Engineer: The target is the plasmid-encoded RepA protein of Bifidobacterium mongoliense: MLLTNTNPLVKGRSRGQDLDLYTWLNARNYSLIHSPSRQTSPITWQQLANQFGNTYGRLDNFIRRFKSSLNNVRMVWPDLNVEIIDGQGIILHRSKRSVTAKRKPTGK

The starting minibinder is: MSEEERKKVKAFKKLMDAEIKRVAKNPEFMPDLSREIRRKFRELFGGYDSFYLMKLLGKLEEEEEQ

Predicted starting complex, target first:
């Protein structure tokens, strides 16, 4: 708890942005887990910027913010497997989910 | 985590799990619905940082799985 309170990136400016990325990554990984595909096609930085609503058009600022948010997600999802293709974008690989990926029957 | 905090995290997790399933049906679908997730986050948690909330969500799921 004190770790999150000392992180200057969360002082009111990161509200919900990391959560958007976390939600999207879980959804894409859910699709990968339930399909024969082990990874996505490459997703360009411009495609990501369009999808996450980067209205300023400064792609380098978006990439920096995206990488910062991705680092935050990795801290709570250590098995997350995202490949960064420098200058181009990312590839999402099938990842062992955070704790929410474990689905167990109620009659274990 | 307090009993009141746990109840709030459970309510939020239910919302988030529903949104994950909707987005997963169409992987290109952007989370316009995440506006509702952010609104509910602000409503229930009143300034919690999103990183701490993600940790609580993970911890809650572990506890529910035993």
């Amino acid at each position: 708890m004190l770790l999150t309170n000392t992180n200057p990136l969360v002082k009111g400016r990161s509200r919900g942005q990391d959560l958007d990325l976390y939600t999207w990554l879980n959804a894409r990984n859910y699709s990968l887990i339930h399909s024969p595909s082990r990874q996505t096609s490459p997703i360009t930085w411009q495609q990501l910027a369009n999808q996450f609503g980067n209205t300023y058009g400064r792609l380098d600022n978006f990439i920096r913010r995206f990488k910062s948010s991705l680092n935050n997600v990795r801290m709570v999802w250590p098995d997350l497997n995202v490949e960064i293709i420098d200058g181009q974008g990312i590839i999402l690989h099938r990842s062992k989910r955070s704790v929410t990926a474990k689905r167990k029957p109620t009659g274990k | 985590m307090s009993e009141e905090e746990r109840k709030k995290v459970k309510a939020f997790k239910k919302l988030m799990d529903a949104e994950i399933k909707r987005v997963a049906k169409n992987p290109e679908f952007m989370p316009d619905l995440s506006r509702e997730i952010r609104r509910k986050f602000r409503e229930l948690f009143g300034g919690y940082d999103s990183f701490y909330l993600m940790k609580l969500l993970g911890k809650l799921e572990e506890e529910e799985e035993q």

Where does it sit?

Analyst: Along the target helix bearing Leu19, Asp20, Tyr22 and Ala27, reaching also to Gln51, Val76 and Val99. All structures and outcomes here are computed predictions, not measurements.

Engineer: Binder Val23 rests on target Ala27, and Tyr52 has no steady partner. What do isoleucine in place of Val23 and methionine in place of Tyr52 do to affinity?

Analyst: Nothing meaningful; predicted affinity holds steady. Ile23 keeps the Ala27 contact, and Met52 finds no partner either.

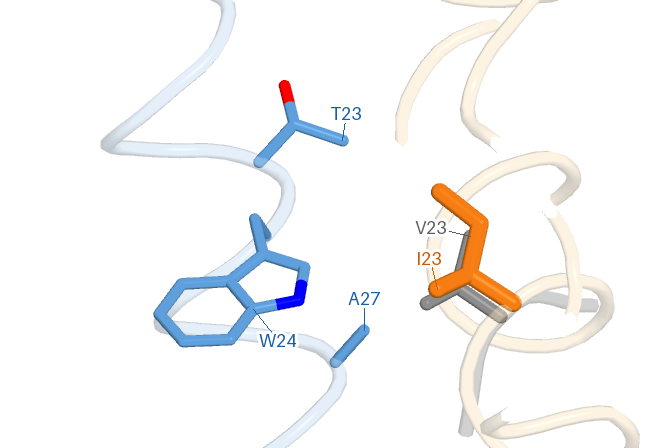
Isoleucine in place of Val23 near target Ala27, with old side chains gray, new ones orange and target residues blue. These views use one predicted model apiece and draw its polar contacts as dashes; the text counts only contacts that most of the models share.

Engineer: Binder Glu65 grazes target Val99 and Arg103, while Gln66 is free. What is the impact of alanine in place of Glu65 and glutamate in place of Gln66?

Analyst: Predicted binding strength is unaffected. The pose shifts and neither new residue holds the target, so this tail seems to contribute little.

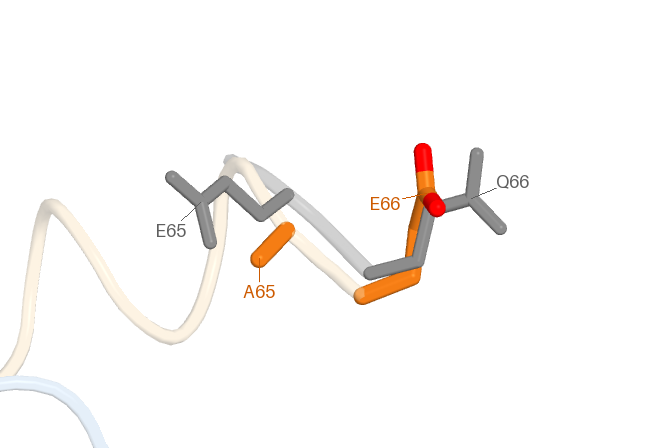
Alanine in place of Glu65 and glutamate in place of Gln66, with the old binder laid onto the new pose.

Engineer: Binder Ser34 hydrogen-bonds to target Asp20, and Met54 lies against Asp18, Tyr22 and Val76. Would glutamate in place of Ser34 and aspartate in place of Met54 help engagement?

Analyst: No, they are expected to hinder it, and no reliable pose emerges. Both probably put negative charge beside a target aspartate, and Asp54 also gives up hydrophobic packing.

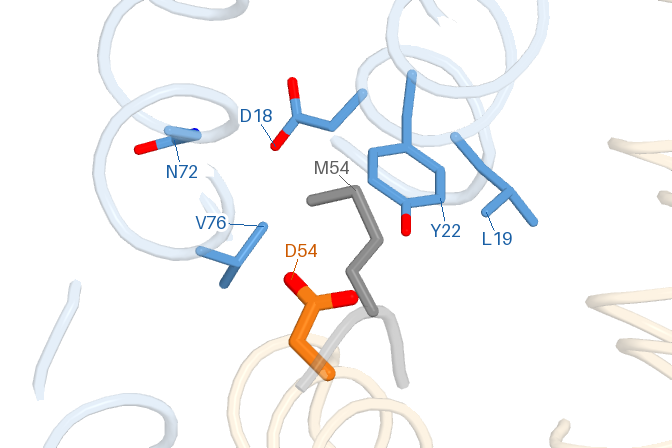
Aspartate in place of Met54, laid onto the earlier pose near target Asp18, Tyr22 and Val76.

Engineer: Binder Ile20 meets target Asn26 and Ala27; Ser50 brushes Gly16, Asp18 and Leu19. With glycine in place of Ile20 and asparagine in place of Ser50, is binding up, down or flat?

Analyst: Down, in the prediction, with the placement uncertain. Glycine removes a packing side chain and may loosen the helix, though Asn50 could also contribute.

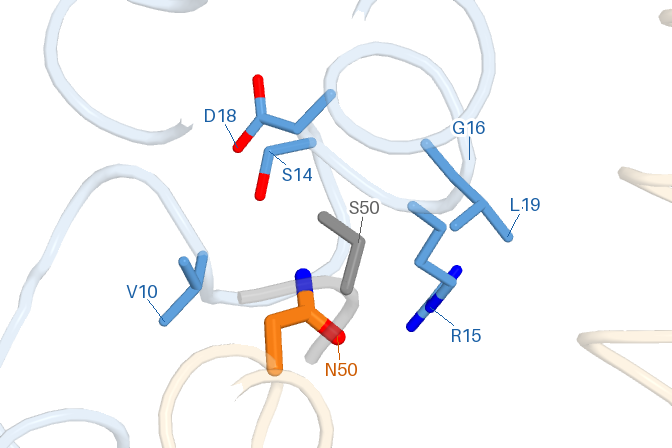
Asparagine in place of Ser50, laid onto the earlier pose near target Gly16, Asp18 and Leu19.

Engineer: Binder Arg38 touches target Gly16 and forms a salt bridge with Asp20; Leu53 skims Leu19. With methionine in place of Arg38 and tryptophan in place of Leu53, would binding get stronger?

Analyst: No, it is predicted to weaken, leaving no dependable pose. Methionine cannot make the salt bridge, and tryptophan may be too bulky.

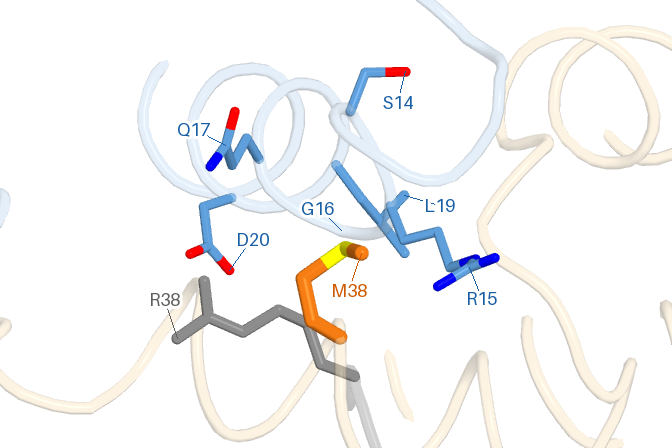
Methionine in place of Arg38, laid onto the earlier pose near target Gly16 and Asp20.

Engineer: Binder Lys13 just reaches target Thr100, and Val23 sits on Ala27. Do glutamate in place of Lys13 and glycine in place of Val23 beat the best design so far?

Analyst: No, modelled binding weakens and the docking becomes uncertain. Since isoleucine was tolerated, position 23 may need a hydrophobic side chain, but the charge reversal could matter too.

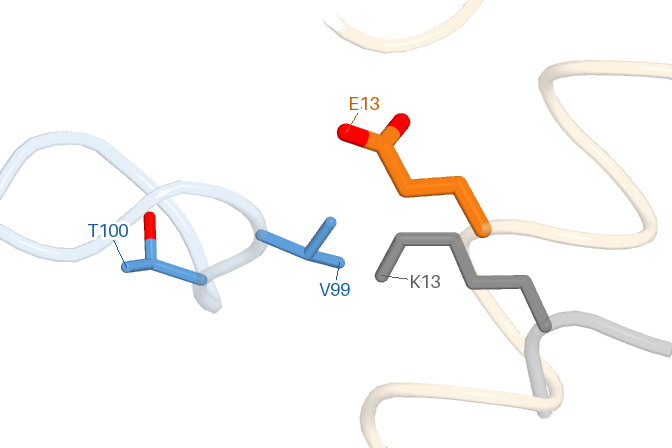
Glutamate in place of Lys13, with target Val99 and Thr100.

Engineer: Back to binder Tyr52, unpartnered, and Glu65, at the edge of target Val99 and Arg103. What do glutamine in place of Tyr52 and tyrosine in place of Glu65 do?

Analyst: Computed affinity barely moves. Gln52 stays free, Tyr65 leans on Val99, and in a shifted pose binder Tyr48 and Ser50 reach target Arg15. These added contacts bring no evident gain.

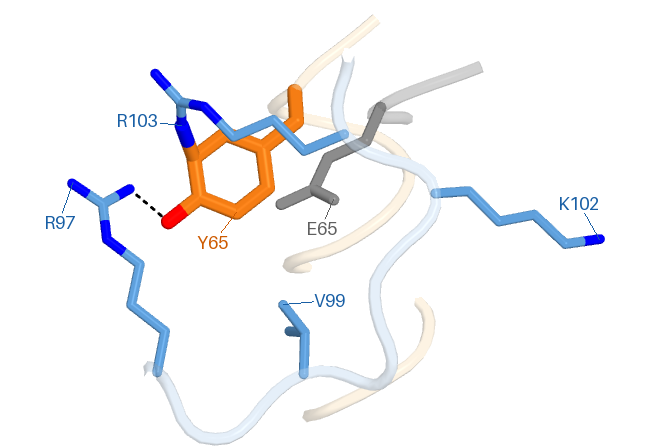
Tyrosine in place of Glu65, with target Arg97, Val99 and Arg103.

Engineer: Binder Met16 lies on target Tyr22, and Gln66 is free. What is the effect of lysine in place of Met16 and leucine in place of Gln66?

Analyst: Predicted binding strength decreases, with no trustworthy pose. Charge at a hydrophobic contact is the likelier cause, as position 66 has tolerated change before.

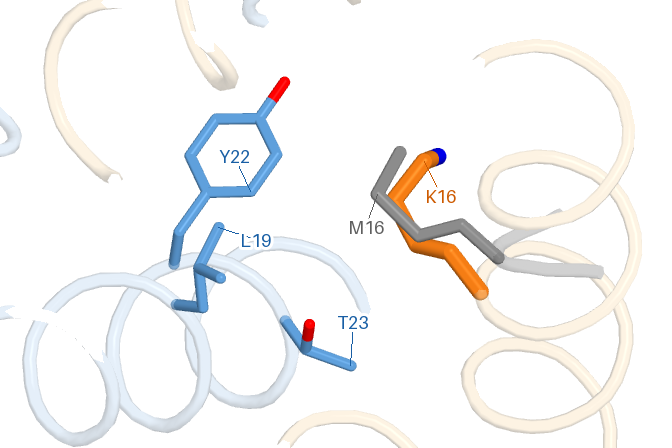
Lysine in place of Met16, with target Leu19, Tyr22 and Thr23.

Engineer: Binder Ser50 lightly touches target Gly16, Asp18 and Leu19, and Tyr52 has no partner. Should tyrosine in place of Ser50 and glutamine in place of Tyr52 help?

Analyst: No, the prediction is poorer engagement and no settled placement. Gln52 appeared in a neutral mutant, so I suspect the ring at position 50 crowds the target backbone.

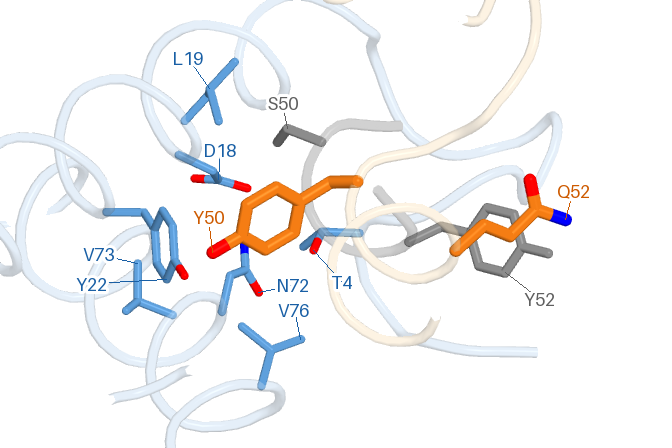
Tyrosine in place of Ser50 and glutamine in place of Tyr52, with target Asp18, Leu19 and Asn72.

Engineer: Take that same Ser50, and binder Lys55, which rests on target Val76. Glutamate in place of Ser50 and methionine in place of Lys55: up, down or flat?

Analyst: Up, as modelled, making this the best design so far. The pose shifts, and Glu50 lies against target Gly16 and Leu19, hydrogen-bonding to the backbone of Asp18 and Leu19. These begin a helix, where exposed amide groups suit a carboxylate. Met55 keeps the Val76 contact without a charge, so either substitution may help.

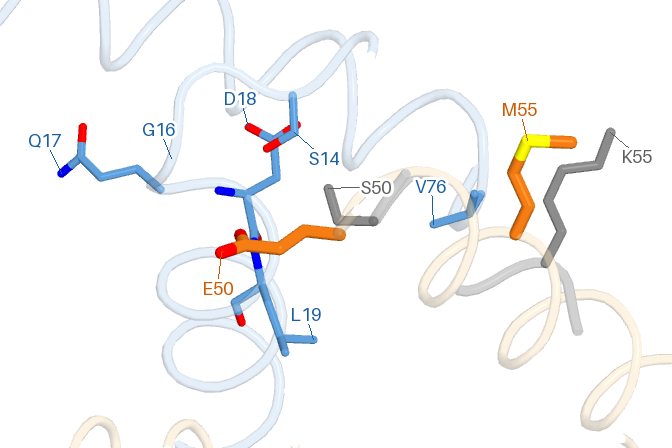
Glutamate in place of Ser50 and methionine in place of Lys55, with target Gly16, Asp18, Leu19 and Val76.

Engineer: With both kept, binder Leu33 contacts target Thr23, and Phe45 has no steady target contact. Would phenylalanine in place of Leu33 and leucine in place of Phe45 strengthen binding?

Analyst: No, it is expected to weaken, and the pose is unresolved. Phe33 may fit poorly, or Leu45 may disturb the binder's own fold.

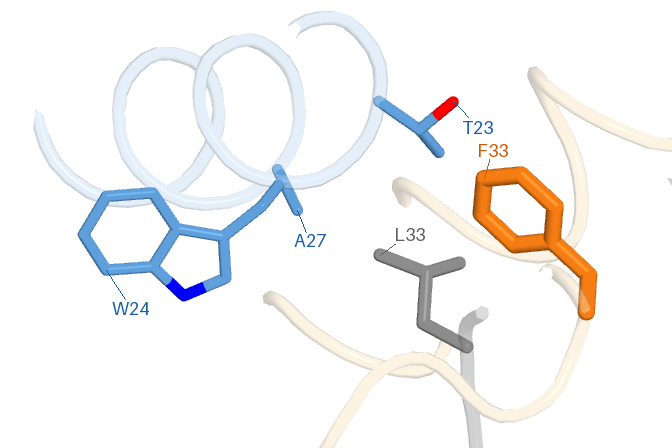
Phenylalanine in place of Leu33, laid onto the earlier pose near target Thr23 and Trp24.

Engineer: Binder Met16 still meets target Tyr22, while Leu44 is off the interface. Do phenylalanine in place of Met16 and alanine in place of Leu44 improve on the best design so far?

Analyst: No, predicted binding roughly matches it. Phe16 adds target Thr23 and Asn26 and Ala44 stays free, but the pose moves and binder Met54 loses Asn72. Position 16 seems to accept either hydrophobic shape.

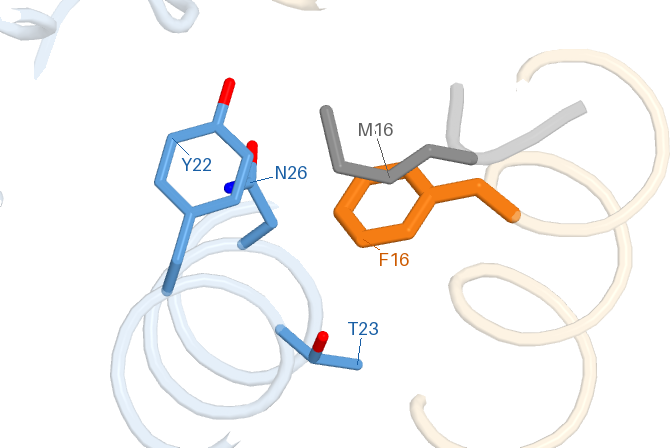
Phenylalanine in place of Met16, with target Tyr22, Thr23 and Asn26.

Engineer: Binder Ile37 sits against target Leu19 and Thr23, and Gly58 makes no steady contact. What do tyrosine in place of Ile37 and alanine in place of Gly58 do to affinity?

Analyst: They raise predicted affinity greatly, giving a new best design so far. Tyr37 both packs against and hydrogen-bonds to Thr23. Ala58 grazes target Val76 and Ser98 and may steady its helix. As the pose shifts, binder Phe29 gains target Gln47 and Met30 gains Ile43 and Gln47, while Glu50 loses its Leu19 packing and Phe51 loses Asn72. The gain may reflect this whole reseating.

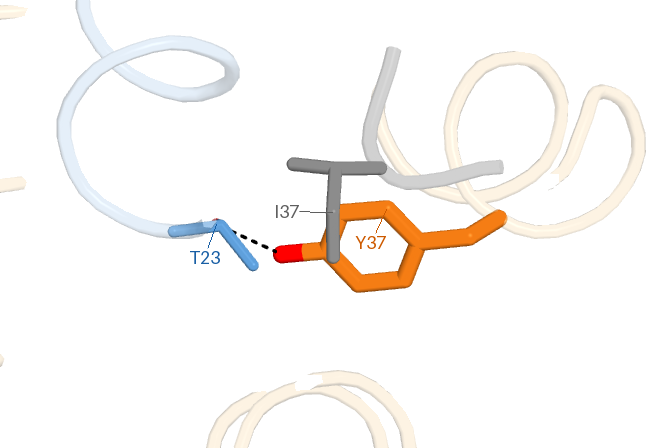
Tyrosine in place of Ile37 beside target Thr23, with the old binder laid onto the new pose.

Engineer: In that design, binder Asp49 brushes target Asn7, and Ala58 brushes Val76 and Ser98. What is the impact of methionine in place of Asp49 and phenylalanine in place of Ala58?

Analyst: Computed binding strength falls sharply. Met49 has no partner, and Phe58 presses on Val76. The pose moves, parting binder Met30 from target Ile43, and Pro31 from Trp24 and Arg28. The ring may lever the binder out of position.

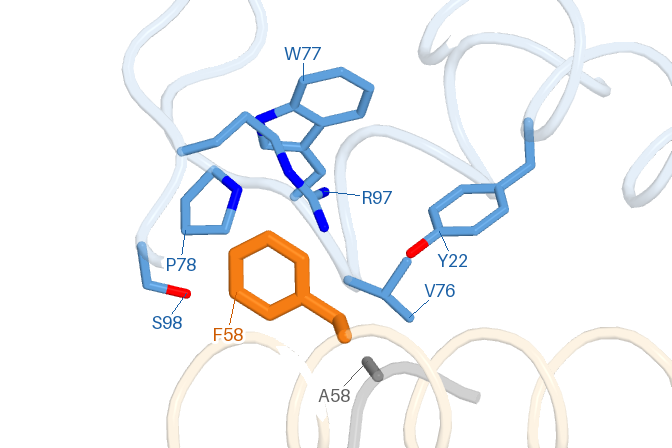
Phenylalanine in place of Ala58, with target Tyr22, Val76 and Ser98.

Engineer: Binder Phe29 lies on target Ser41, Ile43 and Gln47, with a backbone hydrogen bond to Arg28. Phe41 covers Gly16 and Leu19. Would histidine in place of Phe29 and alanine in place of Phe41 help?

Analyst: No, they are predicted to hinder engagement severely. His29 only skims target Gln51, Ala41 loses contact, and binder Met30 and Pro31 give up contacts as the pose shifts. New packing elsewhere apparently cannot replace two hydrophobic rings.

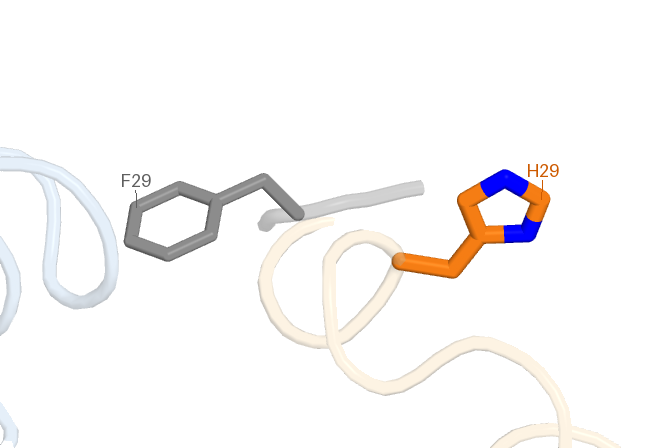
Histidine in place of Phe29, with the old binder laid onto the new pose.

Engineer: Binder Leu53 grazes target Leu19, and Glu62 grazes Thr100 and Lys102. Isoleucine in place of Leu53 and alanine in place of Glu62: up, down or flat?

Analyst: Up, by the prediction, and both are kept. Ile53 has no steady target contact, Ala62 settles on target Val99 as binder Glu61 leaves it, and Glu50 regains its Leu19 packing. A small nonpolar side chain may suit Val99, though these contacts only partly explain the gain.

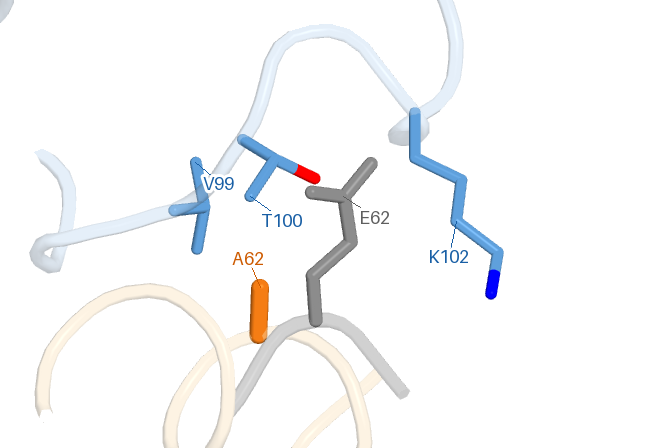
Alanine in place of Glu62, with target Val99, Thr100 and Lys102.

Engineer: Which design is best overall?

Analyst: That last mutant, with Tyr37, Glu50, Ile53, Met55, Ala58 and Ala62, is predicted to bind far better than the start: MSEEERKKVKAFKKLMDAEIKRVAKNPEFMPDLSREYRRKFRELFGGYDEFYIMMLLAKLEAEEEQ

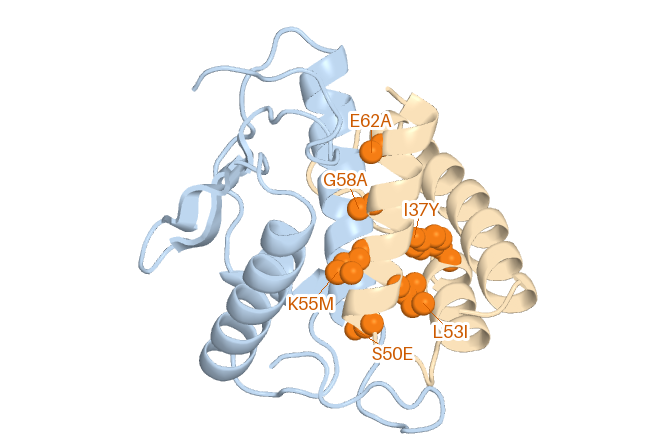
The final complex, target pale blue and binder pale orange, with side chains that differ from the start as orange spheres.

Engineer: What does this target want from a binder?

Analyst: The predictions favor hydrophobic side chains along its Leu19 to Ala27 stretch, from binder positions 16, 20, 23, 41 and 54, with methionine at 55 on target Val76. The binder's Phe29, Met30 and Leu33 loop covers target Trp24, Ile43 and Gln47. Polar partners go at specific spots: Tyr37 at target Thr23, Arg38 at Asp20, and Glu50 at the backbone from Gly16 to Leu19. Alanine appears to suit binder positions 58 and 62.

Because substitutions came in pairs, each individual role is an inference. With that caveat, the predictions argue against charge at binder positions 16 and 54, glycine at 20 and 23, aromatic rings at 33, 50, 53 and 58, and giving up Phe29, Arg38 or Phe41.